The target is a SOUL heme-binding family protein from Magnoliopsida.

Target sequence: MGQMKKFGFVLLVLSASVVEQIEGKGYEKPLNCGHLECAPYTLIHSQPEFEIRSYSKATWVATTPISSPSYTYAVSIGFKILFAYIRGNNDAAVKMNMTAPVLVNIHPRTGHLQNSTYVVHFYMPQKFQRNPPLSAEAQPVELPQHKYAAVRRFGGFMDDSNISVQLSALKKSLKGTGRDKSSASNQHSGRALPYSAAGYNSPFEHENRVNEVMLWFD

Starting binder: VNIDKIDYENIDDWQRSAGNPGAAEIDEYTIFAEYYKDKELGEEFIKITATDKAGNKSEKTIKVKKPQ

A model of the two together, with the target as the first chain:
């Protein structure tokens, strides 16, 4: 009888302490999210090397898969398609505000193939979440497909080299946490596994740029 | 389109873009900006393309300013 009461009291105290320790932690909100709608998430865990986030299920607009030898080429093509879509190239001829991040899902190719496959996404503004306009070149999709993301932030302009470096650093940081065994990126077949890259800045914001690489898991 | 008259460095709408590329609509034209790196020297550039309603295009390239 008394131990159950003590156990309940300890749980309440621990819950309050966890909330206070999480508050004010984590990566700073990107400056552009002060005036752009940004994809919402709940922060689960934070440390300097990475965060664990649970992104809210929501509608995004996606390109069809883009085969490309490089991230830079693929994101340029996909961005143009999605920008045209938000500027009225859709079945309702409606214009929508830009959002952040630009999220790119990447399926690396291995073996004799030279190209990776990229799918570029814009987050749909809240006003259009329920009834997104349709397009032949850009399709509404629901994301995320996984409960959690491990997210590593870095600066500069993204290219294949720095994305690779940061993805490797993220994977290394997840070793010994138990997350490296459940990640889709931990396949042992010798195949490169899918991951995401996210960008928050225009090309004219040369300093203090915010980019992220993500590994998804359940 | 007279791309030299566009103050592309001070367009507030550039903040509507992310992930290296960028775009804006200004009056009668659409502007795209694309990042690339010169393989030979490793220098970084932004190519700016302005397109009017008739489809006429102008281009300009600027150098990315390196942080200290």
């Amino acid at each position: 009888m008394g131990q159950m009461k003590k156990f309940g009291f300890v749980l309440l105290v621990l819950s309050a302490s966890v909330v206070e320790q999480i508050e004010g932690k984590g990566y700073e909100k990107p400056l552009n999210c002060g005036h752009l709608e940004c994809a919402p998430y709940t922060l689960i865990h934070s440390q300097p090397e990475f965060e664990i986030r649970s992104y809210s299920k929501a509608t995004w607009v996606a390109t069809t898969p883009i085969s490309s030898p490089s991230y830079t080429y693929a994101v340029s093509i996909g961005f143009k398609i999605l920008f045209a879509y938000i500027r009225g190239n859709n079945d309702a001829a409606v214009k929508m505000n830009m959002t952040a991040p630009v999220l790119v899902n990447i399926h690396p190719r291995t073996g004799h193939l030279q190209n990776s496959t990229y799918v570029v996404h814009f987050y749909m503004p809240q006003k259009f979440q329920r009834n997104p306009p349709l397009s032949a070149e850009a399709q509404p999709v629901e994301l995320p497909q996984h409960k959690y993301a491990a997210v590593r932030r870095f600066g500069g302009f993204m290219d294949d080299s720095n994305i690779s470096v940061q993805l490797s650093a993220l994977k290394k940081s997840l070793k010994g946490t138990g997350r490296d065994k459940s990640s889709a990126s931990n396949q042992h077949s010798g195949r490169a596994l899918p991951y995401s890259a996210a960008g928050y800045n225009s090309p004219f914001e040369h300093e203090n740029r915010v980019n992220e690489v993500m590994l998804w898991f359940d | 389109v007279n791309i030299d008259k566009i103050d592309y460095e001070n367009i507030d709408d550039w903040q509507r873009s992310a992930g290296n590329p960028g775009a804006a609509e200004i009056d009668e034209y659409t502007i795209f900006a694309e990042y690339y790196k010169d393989k030979e020297l490793g220098e970084e550039f932004i190519k700016i393309t302005a397109t009017d309603k008739a489809g006429n295009k102008s281009e300009k390239t600027i150098k990315v300013k390196k942080p200290q």

All structures and binding effects here are computed rather than measured, so they may be mistaken.

Carrying I to L at binder position 11, the predicted complex appears about as stable as the starting one. Neither side chain keeps a steady hold on the target from this loop, so the starting binder remains the working design.

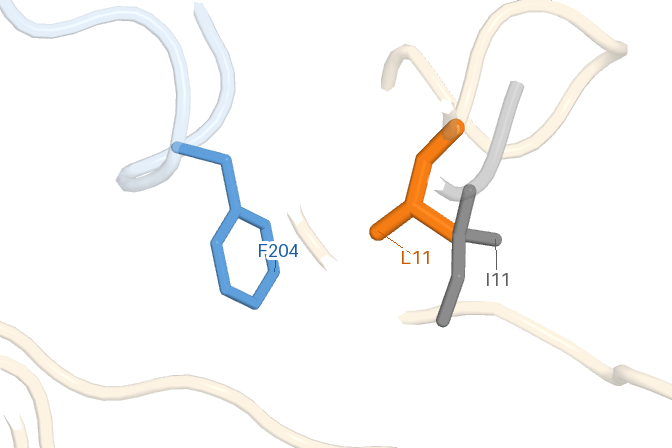
I to L at position 11 near target F204, with the old side chain gray, the new one orange and the target blue. Throughout, dashed lines are the polar contacts of just the one model drawn; the text counts only contacts that most of the models share.

The model says that Q to S at position 15, A to I at 23 and F to Y at 32 together greatly weaken the interface. Position 15 only grazes the target either way. Binder A23 and F32 both lie against F79 and F83 on a target helix, whereas I23 keeps only F83 and Y32 only K80. Disturbing this aromatic patch is a plausible cause.

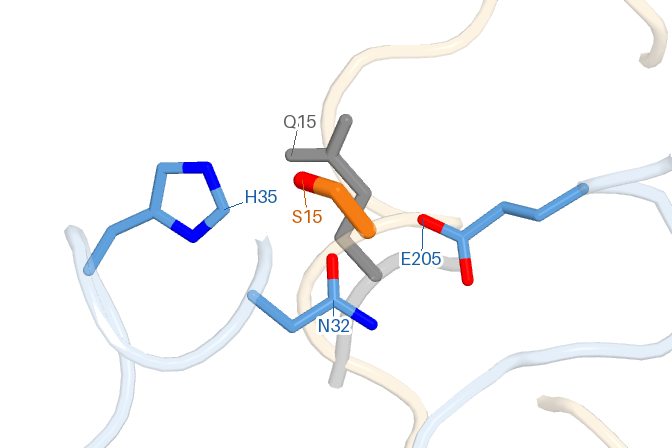
Q to S at position 15, with target N32, H35 and E205.

G to L at position 19, G to V at 22 and A to Y at 23 flag a large possible affinity loss. The variant cannot be placed reliably on the target. Binder G19 had made a backbone hydrogen bond with target N201, and G22 had skimmed target F79 and P203. All three changes add bulk, which may prevent such a close approach.

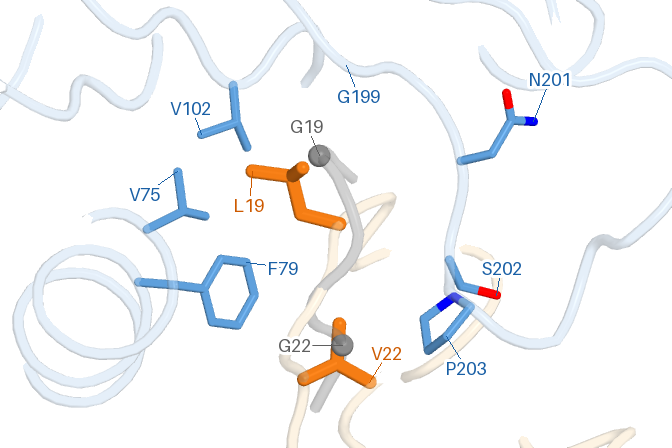
G to L at position 19 and G to V at 22, with target residues including F79, N201 and P203.

With Y to Q at position 8, R to L at 16 and A to R at 23, the modelled complex looks far less stable, and its arrangement is uncertain. The old residues touched target F204, L36 and M98, and the aromatic patch, respectively. A long, charged arginine seems ill suited to that patch, though no change is tested alone.

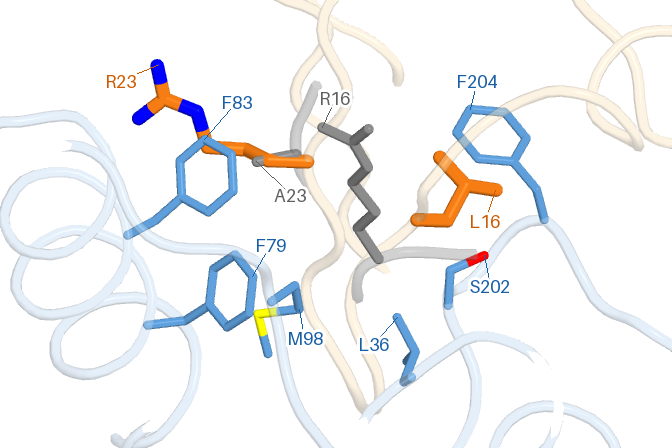
R to L at position 16 and A to R at 23, with target residues including F79, F83 and M98.

A to G at position 18, P to V at 21 and V to A at 64 strengthen the predicted interface. Binder G18 trades contact with target V102 and Y200 for a backbone hydrogen bond to N201. V21 keeps target F79 but loses V75, and A64 lets go of target F157 and H206. Meanwhile binder T30 reaches target F83, and binder P67 reaches G156 and F157. Trimming side chains may let the binder settle differently. This variant becomes the working design.

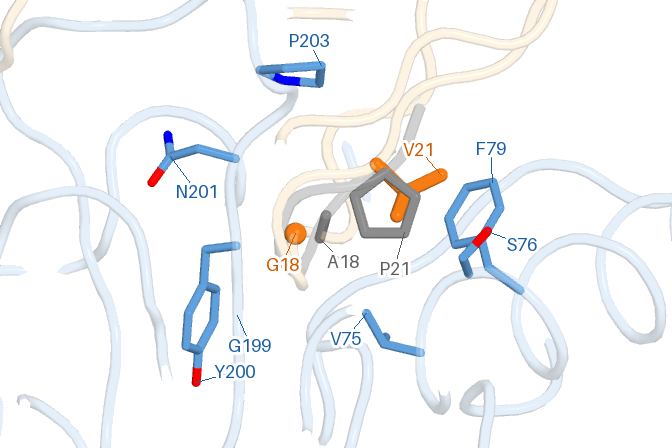
A to G at position 18 and P to V at 21, with target residues including F79, Y200 and N201.

For Y to M at position 8, G to V at 18 and A to I at 23, the forecast is a large drop in affinity. Binder M8 loses target F204, and V18 regains target V102 and Y200 at the expense of the N201 bond. I23 still meets both target F79 and F83, so merely touching them is apparently not enough.

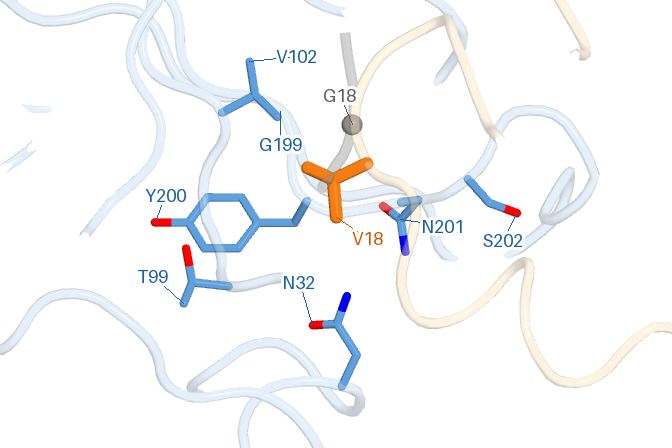
G to V at position 18, with target residues including V102, Y200 and N201.

Carrying Y to W at position 35, the predicted complex appears more stable than the working design. This binder strand residue keeps its contact with target F157 and extends to D159, probably because the larger ring covers more of that loop. The change stands alone, so it earns the credit and is carried forward.

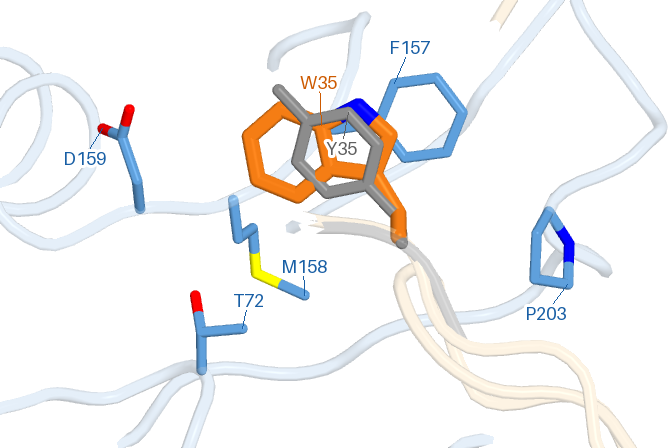
Y to W at position 35, with target residues including F157, M158 and D159.

The model says Y to L at position 8, N to D at 20 and G to A at 22 improve the interface. Binder D20, in a loop, retains the hydrogen bond to the target M158 backbone and adds contact with F157, a backbone bond to N201 and a salt bridge with R209. Its negative charge suits that arginine. L8 and A22 touch the target only lightly. All three enter the working design.

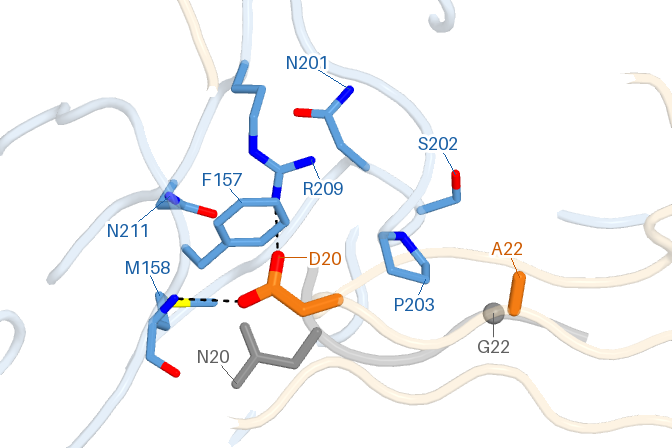
N to D at position 20 and G to A at 22, with target residues including M158, N201 and R209.

D to S at position 20, A to E at 22 and E to L at 44 signal a steep possible loss of affinity. No dependable binding arrangement emerges. Serine cannot form the salt bridge, and glutamate may be too large and polar beside target F79 and P203. Binder E44 had only brushed target F157.

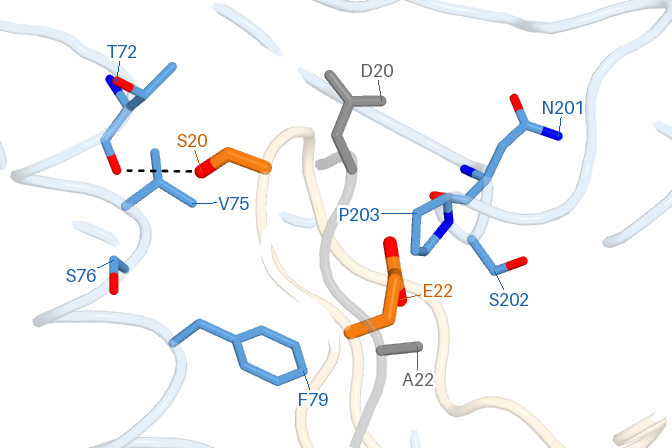
D to S at position 20 and A to E at 22, with target residues including F79, N201 and P203.

With L to I at position 8, F to D at 32 and W to P at 35, the computed complex appears far less stable, with no trustworthy placement. Two binder rings disappear, one from the target helix and one from the F157 loop. Proline also lacks a backbone NH and may disrupt the binder's strand.

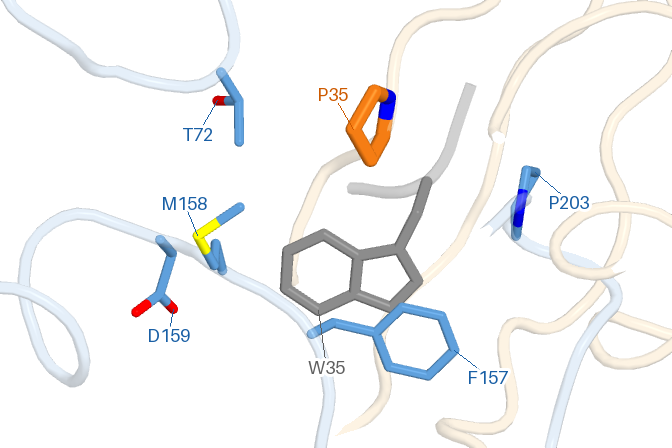
W to P at position 35, with the variant laid onto the earlier design's pose beside target F157, M158 and D159.

R to K at position 16, D to P at 20 and A to S at 23 sharply weaken the modelled interface. In the working design, binder R16 lies among target F79, F83, I86, M98 and F122 and hydrogen bonds to T99 and the P101 backbone. Here K16 only skims M98 and V102. P20 exchanges all of the aspartate's bonds for contact with target T72, while S23 sets a hydroxyl against the aromatic patch. Any of these could contribute.

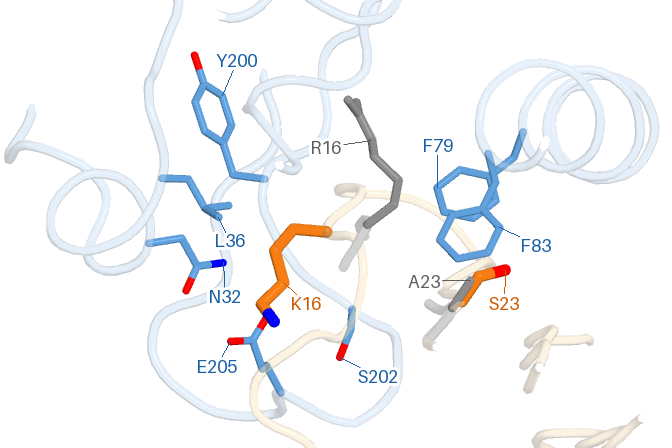
R to K at position 16 and A to S at 23, with the old binder laid onto the new pose near target F79, F83 and Y200.

For D to N at position 20, A to I at 24 and E to Q at 25, the prediction is little change in affinity. Binder N20 keeps the target M158 backbone bond without the salt bridge, and Q25 replaces a salt bridge to target R87 with a hydrogen bond. Position 24 stays marginal. Neither charge seems essential, and the working design stands.

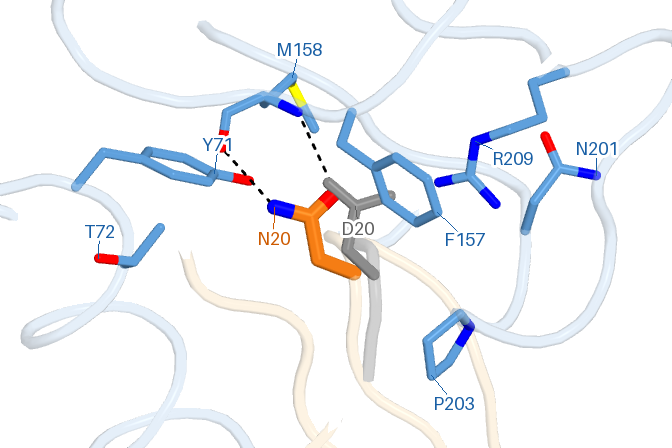
D to N at position 20, with target residues including F157, M158 and R209.

Carrying E to K at position 25, F to E at 32 and E to P at 44, the predicted complex appears much less stable, and its geometry is unresolved. Binder K25 would face the like charge of target R87, E32 would put a carboxylate on the aromatic patch, and P44 could strain a binder strand.

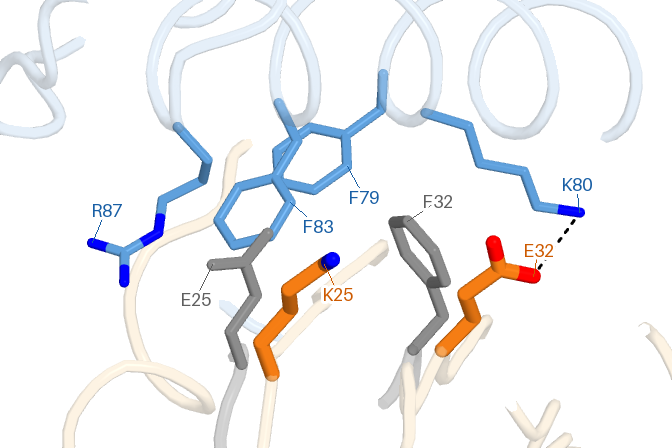
F to E at position 32 and E to K at 25, with target F79, K80, F83 and R87.

The model says F to Q at position 32, K to I at 65 and Q to N at 68 weaken the interface greatly. The binder shifts, and its Q32 hydrogen bonds to target S76 instead of covering F79, K80 and F83. Positions 65 and 68 both lose backbone bonds to target H206. One polar bond is probably poor compensation for the ring.

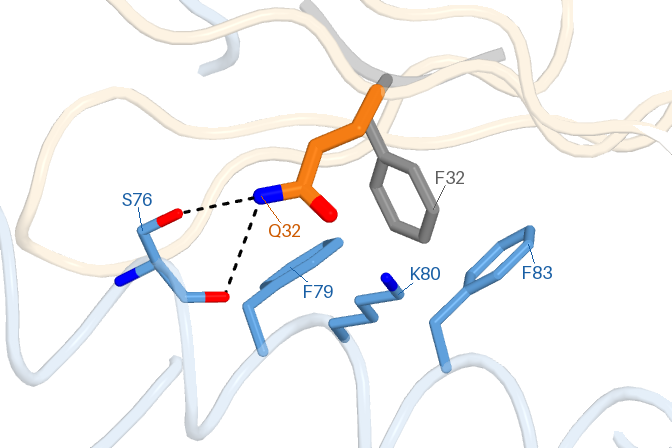
F to Q at position 32, with target S76, F79, K80 and F83.

D to E at position 20, E to L at 25 and K to R at 66 flag a possible affinity loss. Binder E20 still bonds to the target M158 backbone but loses N201 and R209, suggesting that the extra carbon fits poorly. L25 gives up target R87, and position 66 loses a faint contact with target H206.

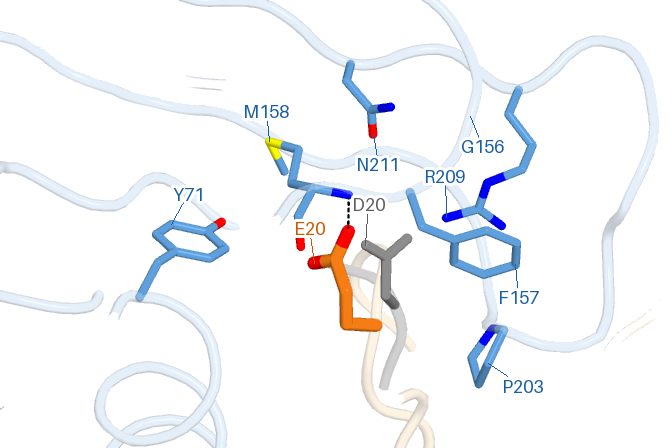
D to E at position 20, with target residues including F157, M158 and R209.

With R to K at position 16, E to L at 25 and K to E at 65, the modelled complex appears about as stable as the working design, which is retained. Binder K16 preserves most of the arginine's nonpolar contacts and the target T99 backbone bond. E65 still holds target H206, through a backbone bond that needs no particular charge. L25 again loses target R87. Since K16 and L25 are tolerated here, their companion changes likely explain the earlier setbacks.

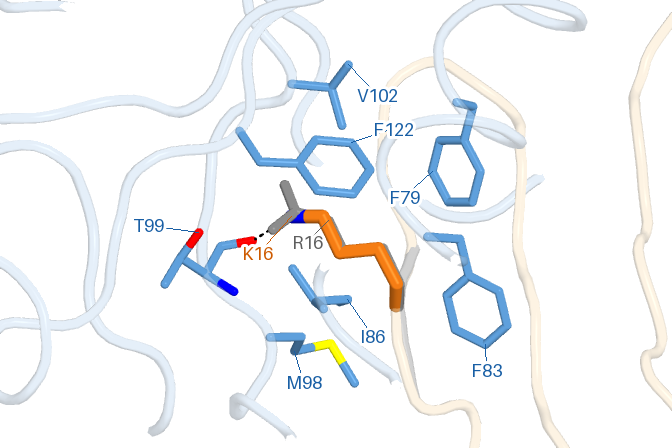
R to K at position 16, with target residues including F79, F83, M98 and T99.

The best design overall carries L8, G18, D20, V21, A22, W35 and A64, and is predicted to bind far better than the starting binder.

Final binder: VNIDKIDLENIDDWQRSGGDVAAAEIDEYTIFAEWYKDKELGEEFIKITATDKAGNKSEKTIKAKKPQ

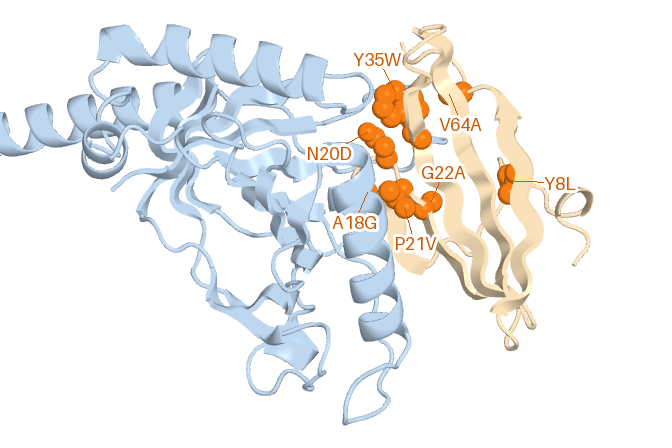
The final complex, with the target pale blue, the binder pale orange and side chains that differ from the start as orange spheres.

The predictions favor a binder that covers target F79 and F83 with phenylalanine at position 32, alanine at 23 and a long, basic side chain at 16. Every variant replacing F32 or A23 fares far worse, although always with other changes present. Against the target's loops, they favor tryptophan at 35 and aspartate or asparagine at 20, with small residues at 18, 19 and 22 that presumably let the backbone approach target N201. Position 25 accepts glutamate, glutamine or leucine. The predictions argue against charge at 23 or 32, bulk at 18, 19, 22 or 23, lysine facing target R87, and proline at 20, 35 or 44.